Alkyl hydroperoxide reductase C is a bacterial enzyme that reduces peroxides. The site considered here was a helix, with the loops and strand beside it, and the binder was a nanobody.

Target sequence: MSDVVRVGQAVPDFEMDVFNPKSHEFEKISLADLKKNKKWTVLVFYPADYTFVCPTELADVAVKHDELAKAGAEVISVSTDTKFVHLAWQREEKLLSGVKYLMGADPTGKVSRLFGVYDEATGLALRGTFIINP

Starting nanobody: QVQLVESGGGLVQAGASLRLSCAASGSFSYSDIEFMGWYRQAPGKQRELVAAIATEYDKINYADSVKGRFTISRDRAKNMVYLQMNSLKPEDTAVYYCNFAADISGKARESWGQGTQVTVSS

Folding the sequences together gives this model.
Amino acid sequence: MSDVVRVGQAVPDFEMDVFNPKSHEFEKISLADLKKNKKWTVLVFYPADYTFVCPTELADVAVKHDELAKAGAEVISVSTDTKFVHLAWQREEKLLSGVKYLMGADPTGKVSRLFGVYDEATGLALRGTFIINP
Amino acid sequence: QVQLVESGGGLVQAGASLRLSCAASGSFSYSDIEFMGWYRQAPGKQRELVAAIATEYDKINYADSVKGRFTISRDRAKNMVYLQMNSLKPEDTAVYYCNFAADISGKARESWGQGTQVTVSS
């Protein structure tokens, strides 16, 4: 059985460090906890922090975040950068100053591989958006 | 408490190389450090991350502007972090700062050096 999830398939639990821009703190989250709280999970994978392209895309997600949160969704961006790089980037990048969703860190690539978006040659995630029901 | 001192900066011509060093000293447990980074700040600009190592997996990050030209490394035995800067451009002119950080109960505890000037003339 492949470890990669498919559309309509139950998603195995995972956990991940996140940087929370609202609290300016690090947290650890799991899919199980999100499901226990009856949240839809929206994962937004992107290649890397500190690129000139990715902050525009993530700022667009921030604009939509309030609508998604009202619909019962937890929005989490994900790259293979560490949580410390997420903190630094969010702090220093003006386009991300309004971000309120969690910034997920997948430095081992484990979560990115689970969703079939890990590029083994570069060690970066591909772009992808996944919606997981409660 | 960790104390950081940068060295190796200077004035060089475009195309030259420099190697920056960051020495860590003071009362600390080195195993508590989770992140080692080099930042830079040019006059009138925001400080930016240049290169970083996450210590658990030696995961390395570079800013796009320095990929292929700069290399970050560390010497675990000597508590040293280095930045090898090749093919320097006038745009690399900045004060370079070393930063060590750890996650303490969800909060970042950071230590910063005082910085070393790098000036690249055309």

The target's helix presented hydrophobic Phe84 and Val85 between charged Lys83, Arg91 and Glu92, with Asp81 and Thr82 in the preceding loop and Glu25 and Phe26 on a strand. Numbering runs sequentially along each chain and follows no antibody scheme. Nothing here was measured; every structure and outcome was computed. Each step mutated the best design so far, called the parent sequence.

The first step combined E34D in CDR1 with A54D in CDR2, where Glu34 had rested on target Phe84 and Ala54 on target Thr82. With both in place, the target was predicted to be engaged better than by the starting nanobody. Both contacts persisted, and Asp54 added a hydrogen bond to Thr82. That bond plausibly helped, although neither mutation was tested alone. Both were carried forward.

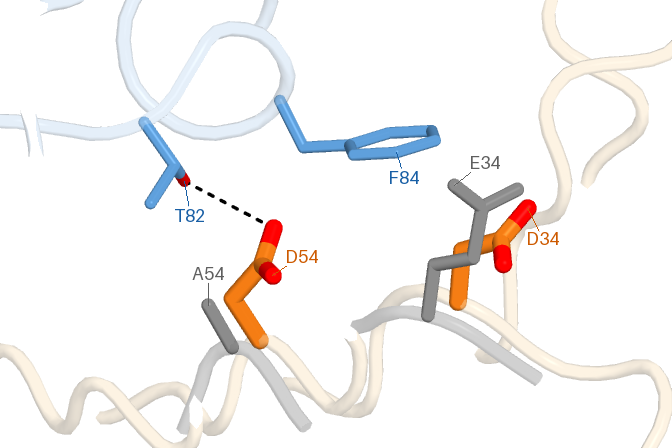
A54D and E34D beside target Thr82 and Phe84, with old side chains in gray, new ones in orange and target residues in blue. Only one of the repeated predictions is pictured each time, with dashes for its possible hydrogen bonds; the text counts only contacts that most of the models share.

D34L and G106A altered the aspartate on target Phe84 and a CDR3 glycine whose backbone bonded to that of target Phe26. The computed outcome was strongly negative for binding, and no reliable arrangement of the complex emerged. Leucine may have suited position 34 poorly, or the added methyl at 106 may have disturbed the backbone pairing.

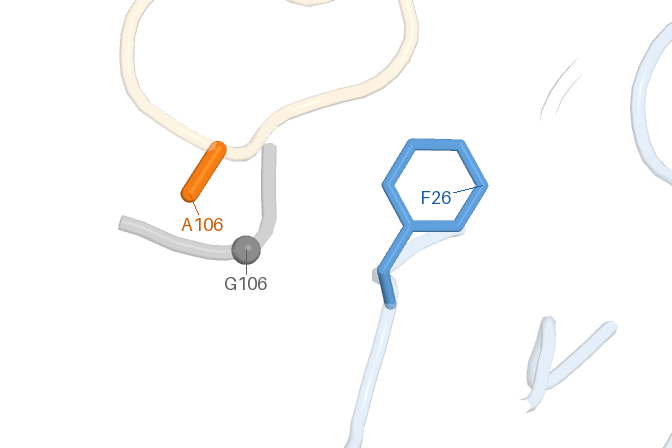
G106A beside target Phe26.

D103N neutralized a CDR3 aspartate that lay against target Phe26, Lys83 and Phe84 and formed a salt bridge with the lysine. This form was predicted to grip the target about as tightly as the parent sequence, and was not adopted. Asn103 kept both aromatic contacts but lost Lys83, suggesting that the salt bridge contributed little net stability.

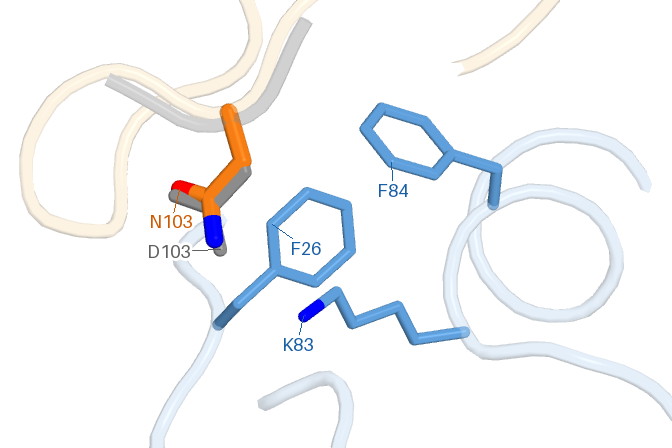
D103N among target Phe26, Lys83 and Phe84.

E110K reversed the charge of the CDR3 glutamate paired with target Arg91. With this mutation, modelled binding weakened. Lys110 lay against target Leu87 and Arg91, but the nanobody shifted, and its framework residues Tyr39 and Leu49 lost hydrogen bonds to target Arg91 and Glu92, respectively. Replacing a salt bridge with two neighboring positive charges was the likely cause.

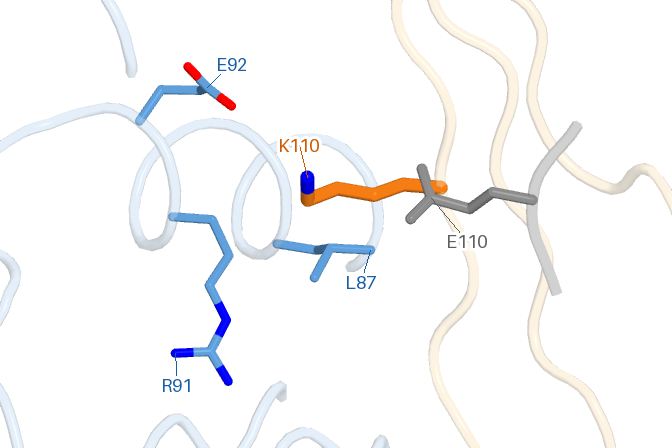
E110K near target Leu87, Arg91 and Glu92.

The next step paired Y57K, at a CDR2 tyrosine resting on target Pro107 and Thr108, with D103N at the partner of target Lys83. Predicted affinity moved sharply downward, and the nanobody could not be placed with confidence. Since D103N alone had been tolerated, suspicion fell on Y57K: a flexible, charged chain is a poor substitute for a ring lying against proline.

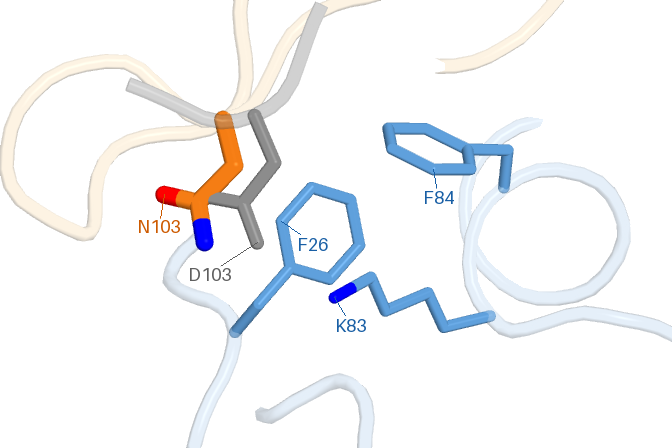
D103N, made alongside Y57K, with target Phe26, Lys83 and Phe84.

D54R and K107G replaced the aspartate bonded to target Thr82 and the CDR3 lysine paired with target Glu25. Computed binding went far down, leaving no dependable picture of the contacts. Arginine may have been too large beside Thr82, while glycine could form no salt bridge and may have loosened CDR3. Their effects could not be separated.

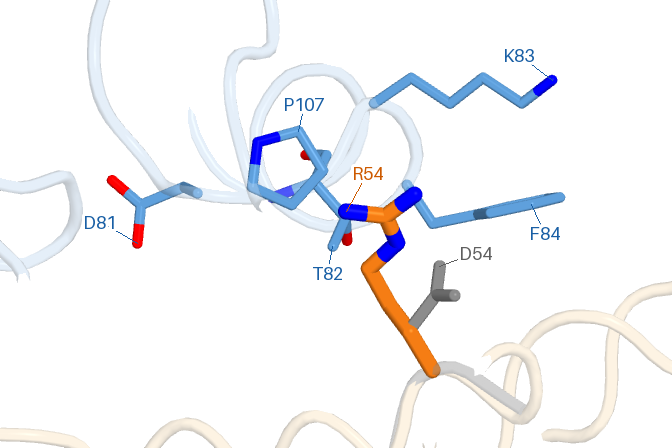
D54R, overlaid on the parent sequence's pose, near target Asp81, Thr82, Lys83, Phe84 and Pro107.

A102L enlarged a CDR3 alanine that only grazed target Phe84. With leucine in place, the target was engaged about as well as before in the prediction, and the parent sequence stood. Leu102 also made only marginal contact, so its extra hydrophobic surface apparently went unused.

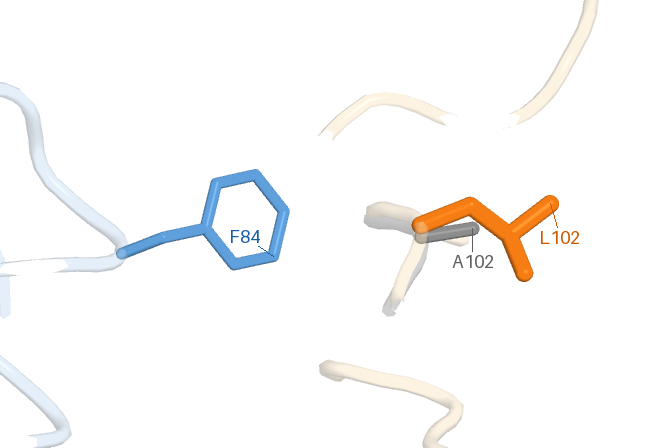
A102L beside target Phe84.

F35Y and N61D changed a CDR1 ring on target Phe84 and a CDR2 asparagine that bonded to target Asp81 and touched Val85. Against the parent sequence, the computed result was unfavorable for binding. Tyr35 still met Phe84, but Asp61 lost the hydrogen bond and set a negative charge near Asp81. Repulsion between the carboxylates was a likely cost, though the new hydroxyl could also have mattered.

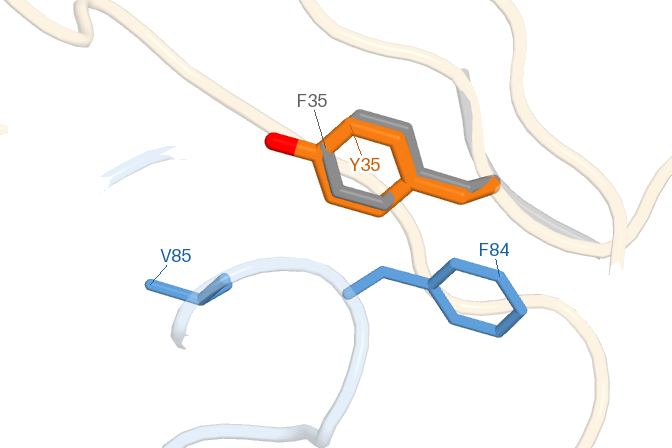
F35Y beside target Phe84 and Val85.

D34I and D103S replaced two aspartates touching target Phe84, the second of which also met Phe26 and Lys83. This form was predicted to hold the target far less tightly. Ile34 stayed on Phe84, whereas Ser103 retained only Phe26. Lost packing at 103 may have contributed. Both variants with a hydrophobic residue at 34 had also fared badly, though each carried a second mutation.

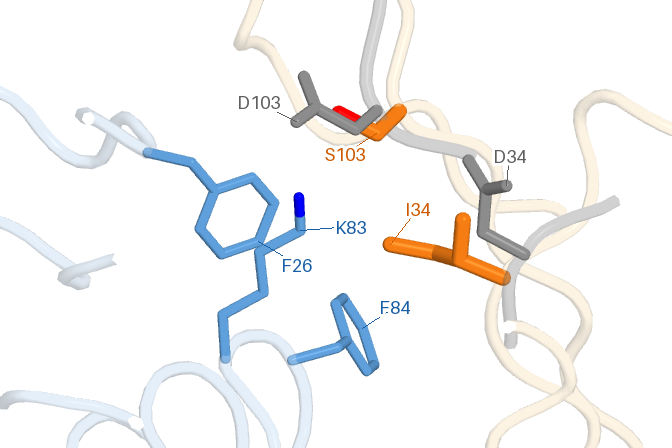
D103S and D34I with target Phe26, Lys83 and Phe84.

A101Y put a large ring where a CDR3 methyl group had met target Phe84. Predicted binding weakened. Tyr101 kept that contact, reached target Leu87 and bonded to Arg91, but binder Tyr39, Lys59 and Lys107 lost contacts with target Ala88, Thr80 and Glu25, respectively. The ring seemed to gain locally at the expense of the wider fit.

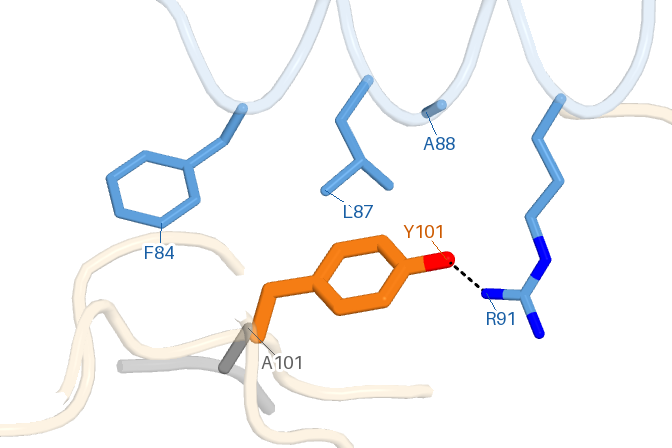
A101Y among target Phe84, Leu87, Ala88 and Arg91.

F35W enlarged the ring on target Phe84, while D103I removed the charge facing target Lys83. Under this pair, modelled affinity moved downward. Trp35 additionally reached target Val85, and Ile103 preserved the packing without the salt bridge. Binder Tyr39 no longer rested on target Ala88 and Glu92, and binder Asn61 lost its bond to target Asp81, perhaps because the added bulk changed how the surfaces met.

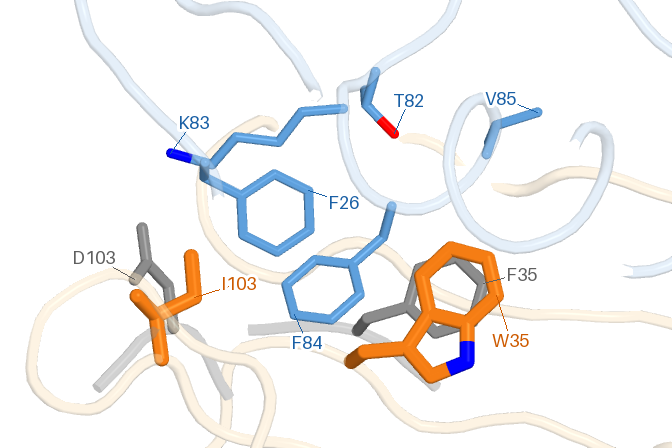
D103I and F35W with target Phe26, Thr82, Lys83, Phe84 and Val85.

K59H and N61I both fell in CDR2. Lys59 had bonded to the backbone of target Thr80 and touched Thr82 and Pro107, while Asn61 had bonded to target Asp81. Binding went down in the calculation. Both hydrogen bonds disappeared, leaving His59 on target Thr82 and Ile61 on target Val85, and binder Tyr57 parted from target Thr108. The two positions had apparently surrendered polar contacts without finding new partners.

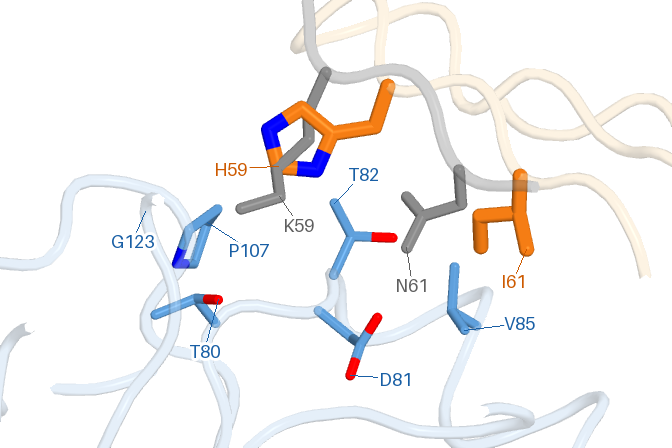
K59H and N61I near target Thr80, Asp81, Thr82, Val85 and Pro107.

A102Y placed an aromatic ring at the alanine on the fringe of target Phe84. With it, the target was predicted to be engaged less well than by the parent sequence. Tyr102 scarcely reached Phe84, while binder Asp103 lost that residue and binder Tyr39 lost target Ala88. The ring may have disturbed the fit indirectly.

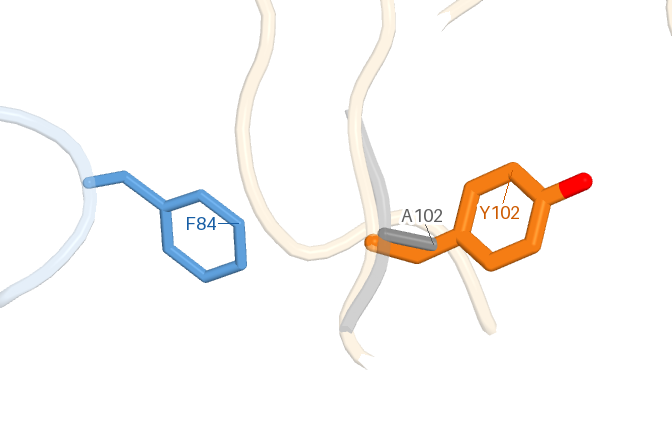
A102Y beside target Phe84.

F35S and A102S introduced serines at one position resting on target Phe84 and another just brushing it. The computed outcome was essentially flat for binding, and neither was kept. Ser35 still touched Phe84, Ser102 skimmed target Phe26 and Phe84, and the framework exchanged some contacts along the helix for others. A ring at binder position 35 thus appeared dispensable, at least in this pairing.

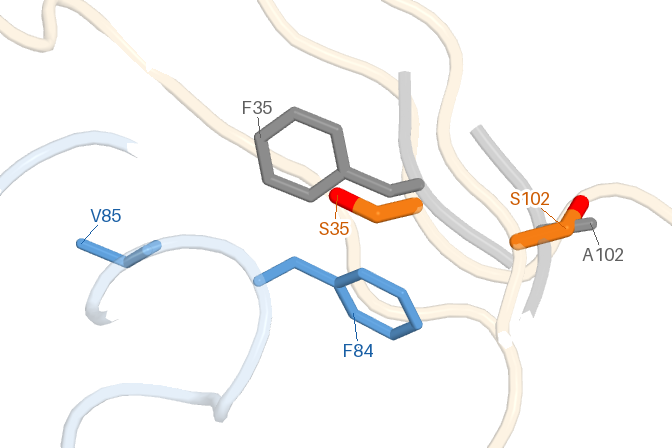
F35S and A102S near target Phe84 and Val85.

A102V gave the same peripheral alanine, near target Phe84, a small branched side chain. This form was predicted to grip the target more tightly and became the parent sequence. Val102 itself hardly met Phe84, so direct contact did not explain the gain. In the framework, Gln46 gained a hydrogen bond to target Glu93 and Arg47 settled against target Glu92, while Leu49 lost its backbone bond. Similar changes had accompanied the serine pair without benefit, so valine may instead have acted by steadying CDR3.

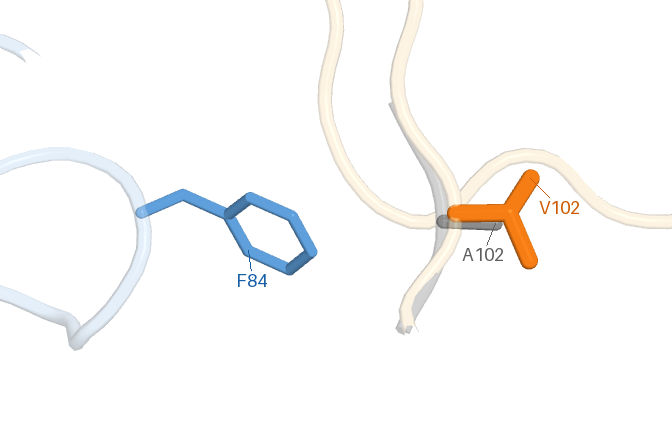
A102V beside target Phe84.

S31D and N61F changed a CDR1 serine with no lasting target contact and the asparagine that met target Asp81 and Val85. With these mutations, predicted binding improved, and both were kept. Asp31 still had no steady partner. Phe61 gave up the hydrogen bond but lay against target Tyr50 as well as Val85, which neither aspartate nor isoleucine had done. This aromatic packing plausibly outweighed both the lost bond and a new approach of binder Glu56 to the like-charged target Asp17, although a contribution from S31D could not be excluded.

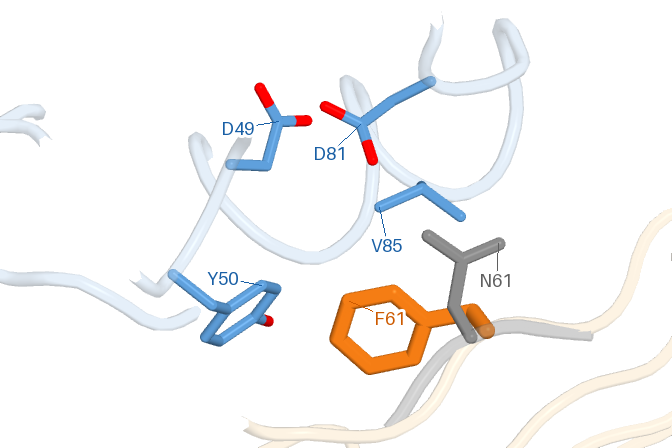
N61F among target Asp49, Tyr50, Asp81 and Val85.

The best design overall carried S31D, E34D, A54D, N61F and A102V. Its interface was modelled with confidence, and it was predicted to bind far better than the starting nanobody.

Final sequence: QVQLVESGGGLVQAGASLRLSCAASGSFSYDDIDFMGWYRQAPGKQRELVAAIDTEYDKIFYADSVKGRFTISRDRAKNMVYLQMNSLKPEDTAVYYCNFAVDISGKARESWGQGTQVTVSS

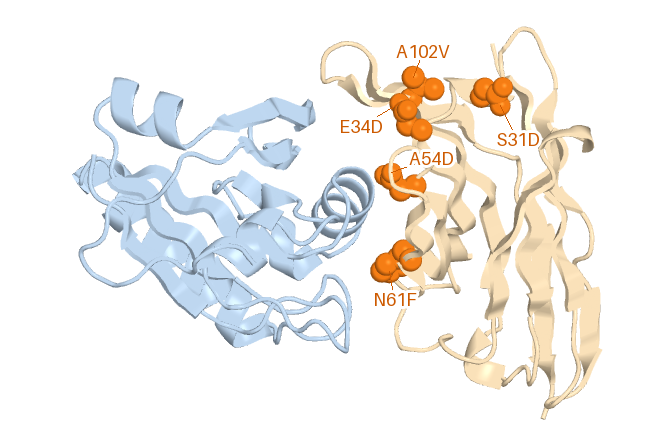
The final complex, with the target in pale blue, the binder in pale orange and side chains that differ from the start as orange spheres.

The predictions favored a binder that surrounded target Phe84 without crowding it, using Asp34, Phe35, Ala101 and Asp103, with valine nearby at 102. Asparagine served about as well at 103, and serine was tolerated at 35. In CDR2 they favored hydrogen bonds from Asp54 to target Thr82 and from Lys59 to the target's backbone, together with aromatic rings at 57, against target Pro107, and at 61, against target Tyr50 and Val85. Binder Gly106 paired with the backbone of target Phe26, while binder Glu110 and Arg47 complemented the charges of target Arg91 and Glu92.

The predictions disfavored a positive charge at binder position 110 and tyrosine at 101 or 102. Less certainly, because the mutations came in pairs, they also disfavored aliphatic residues at 34, basic residues at 54 or 57, and an acid at 61 facing target Asp81.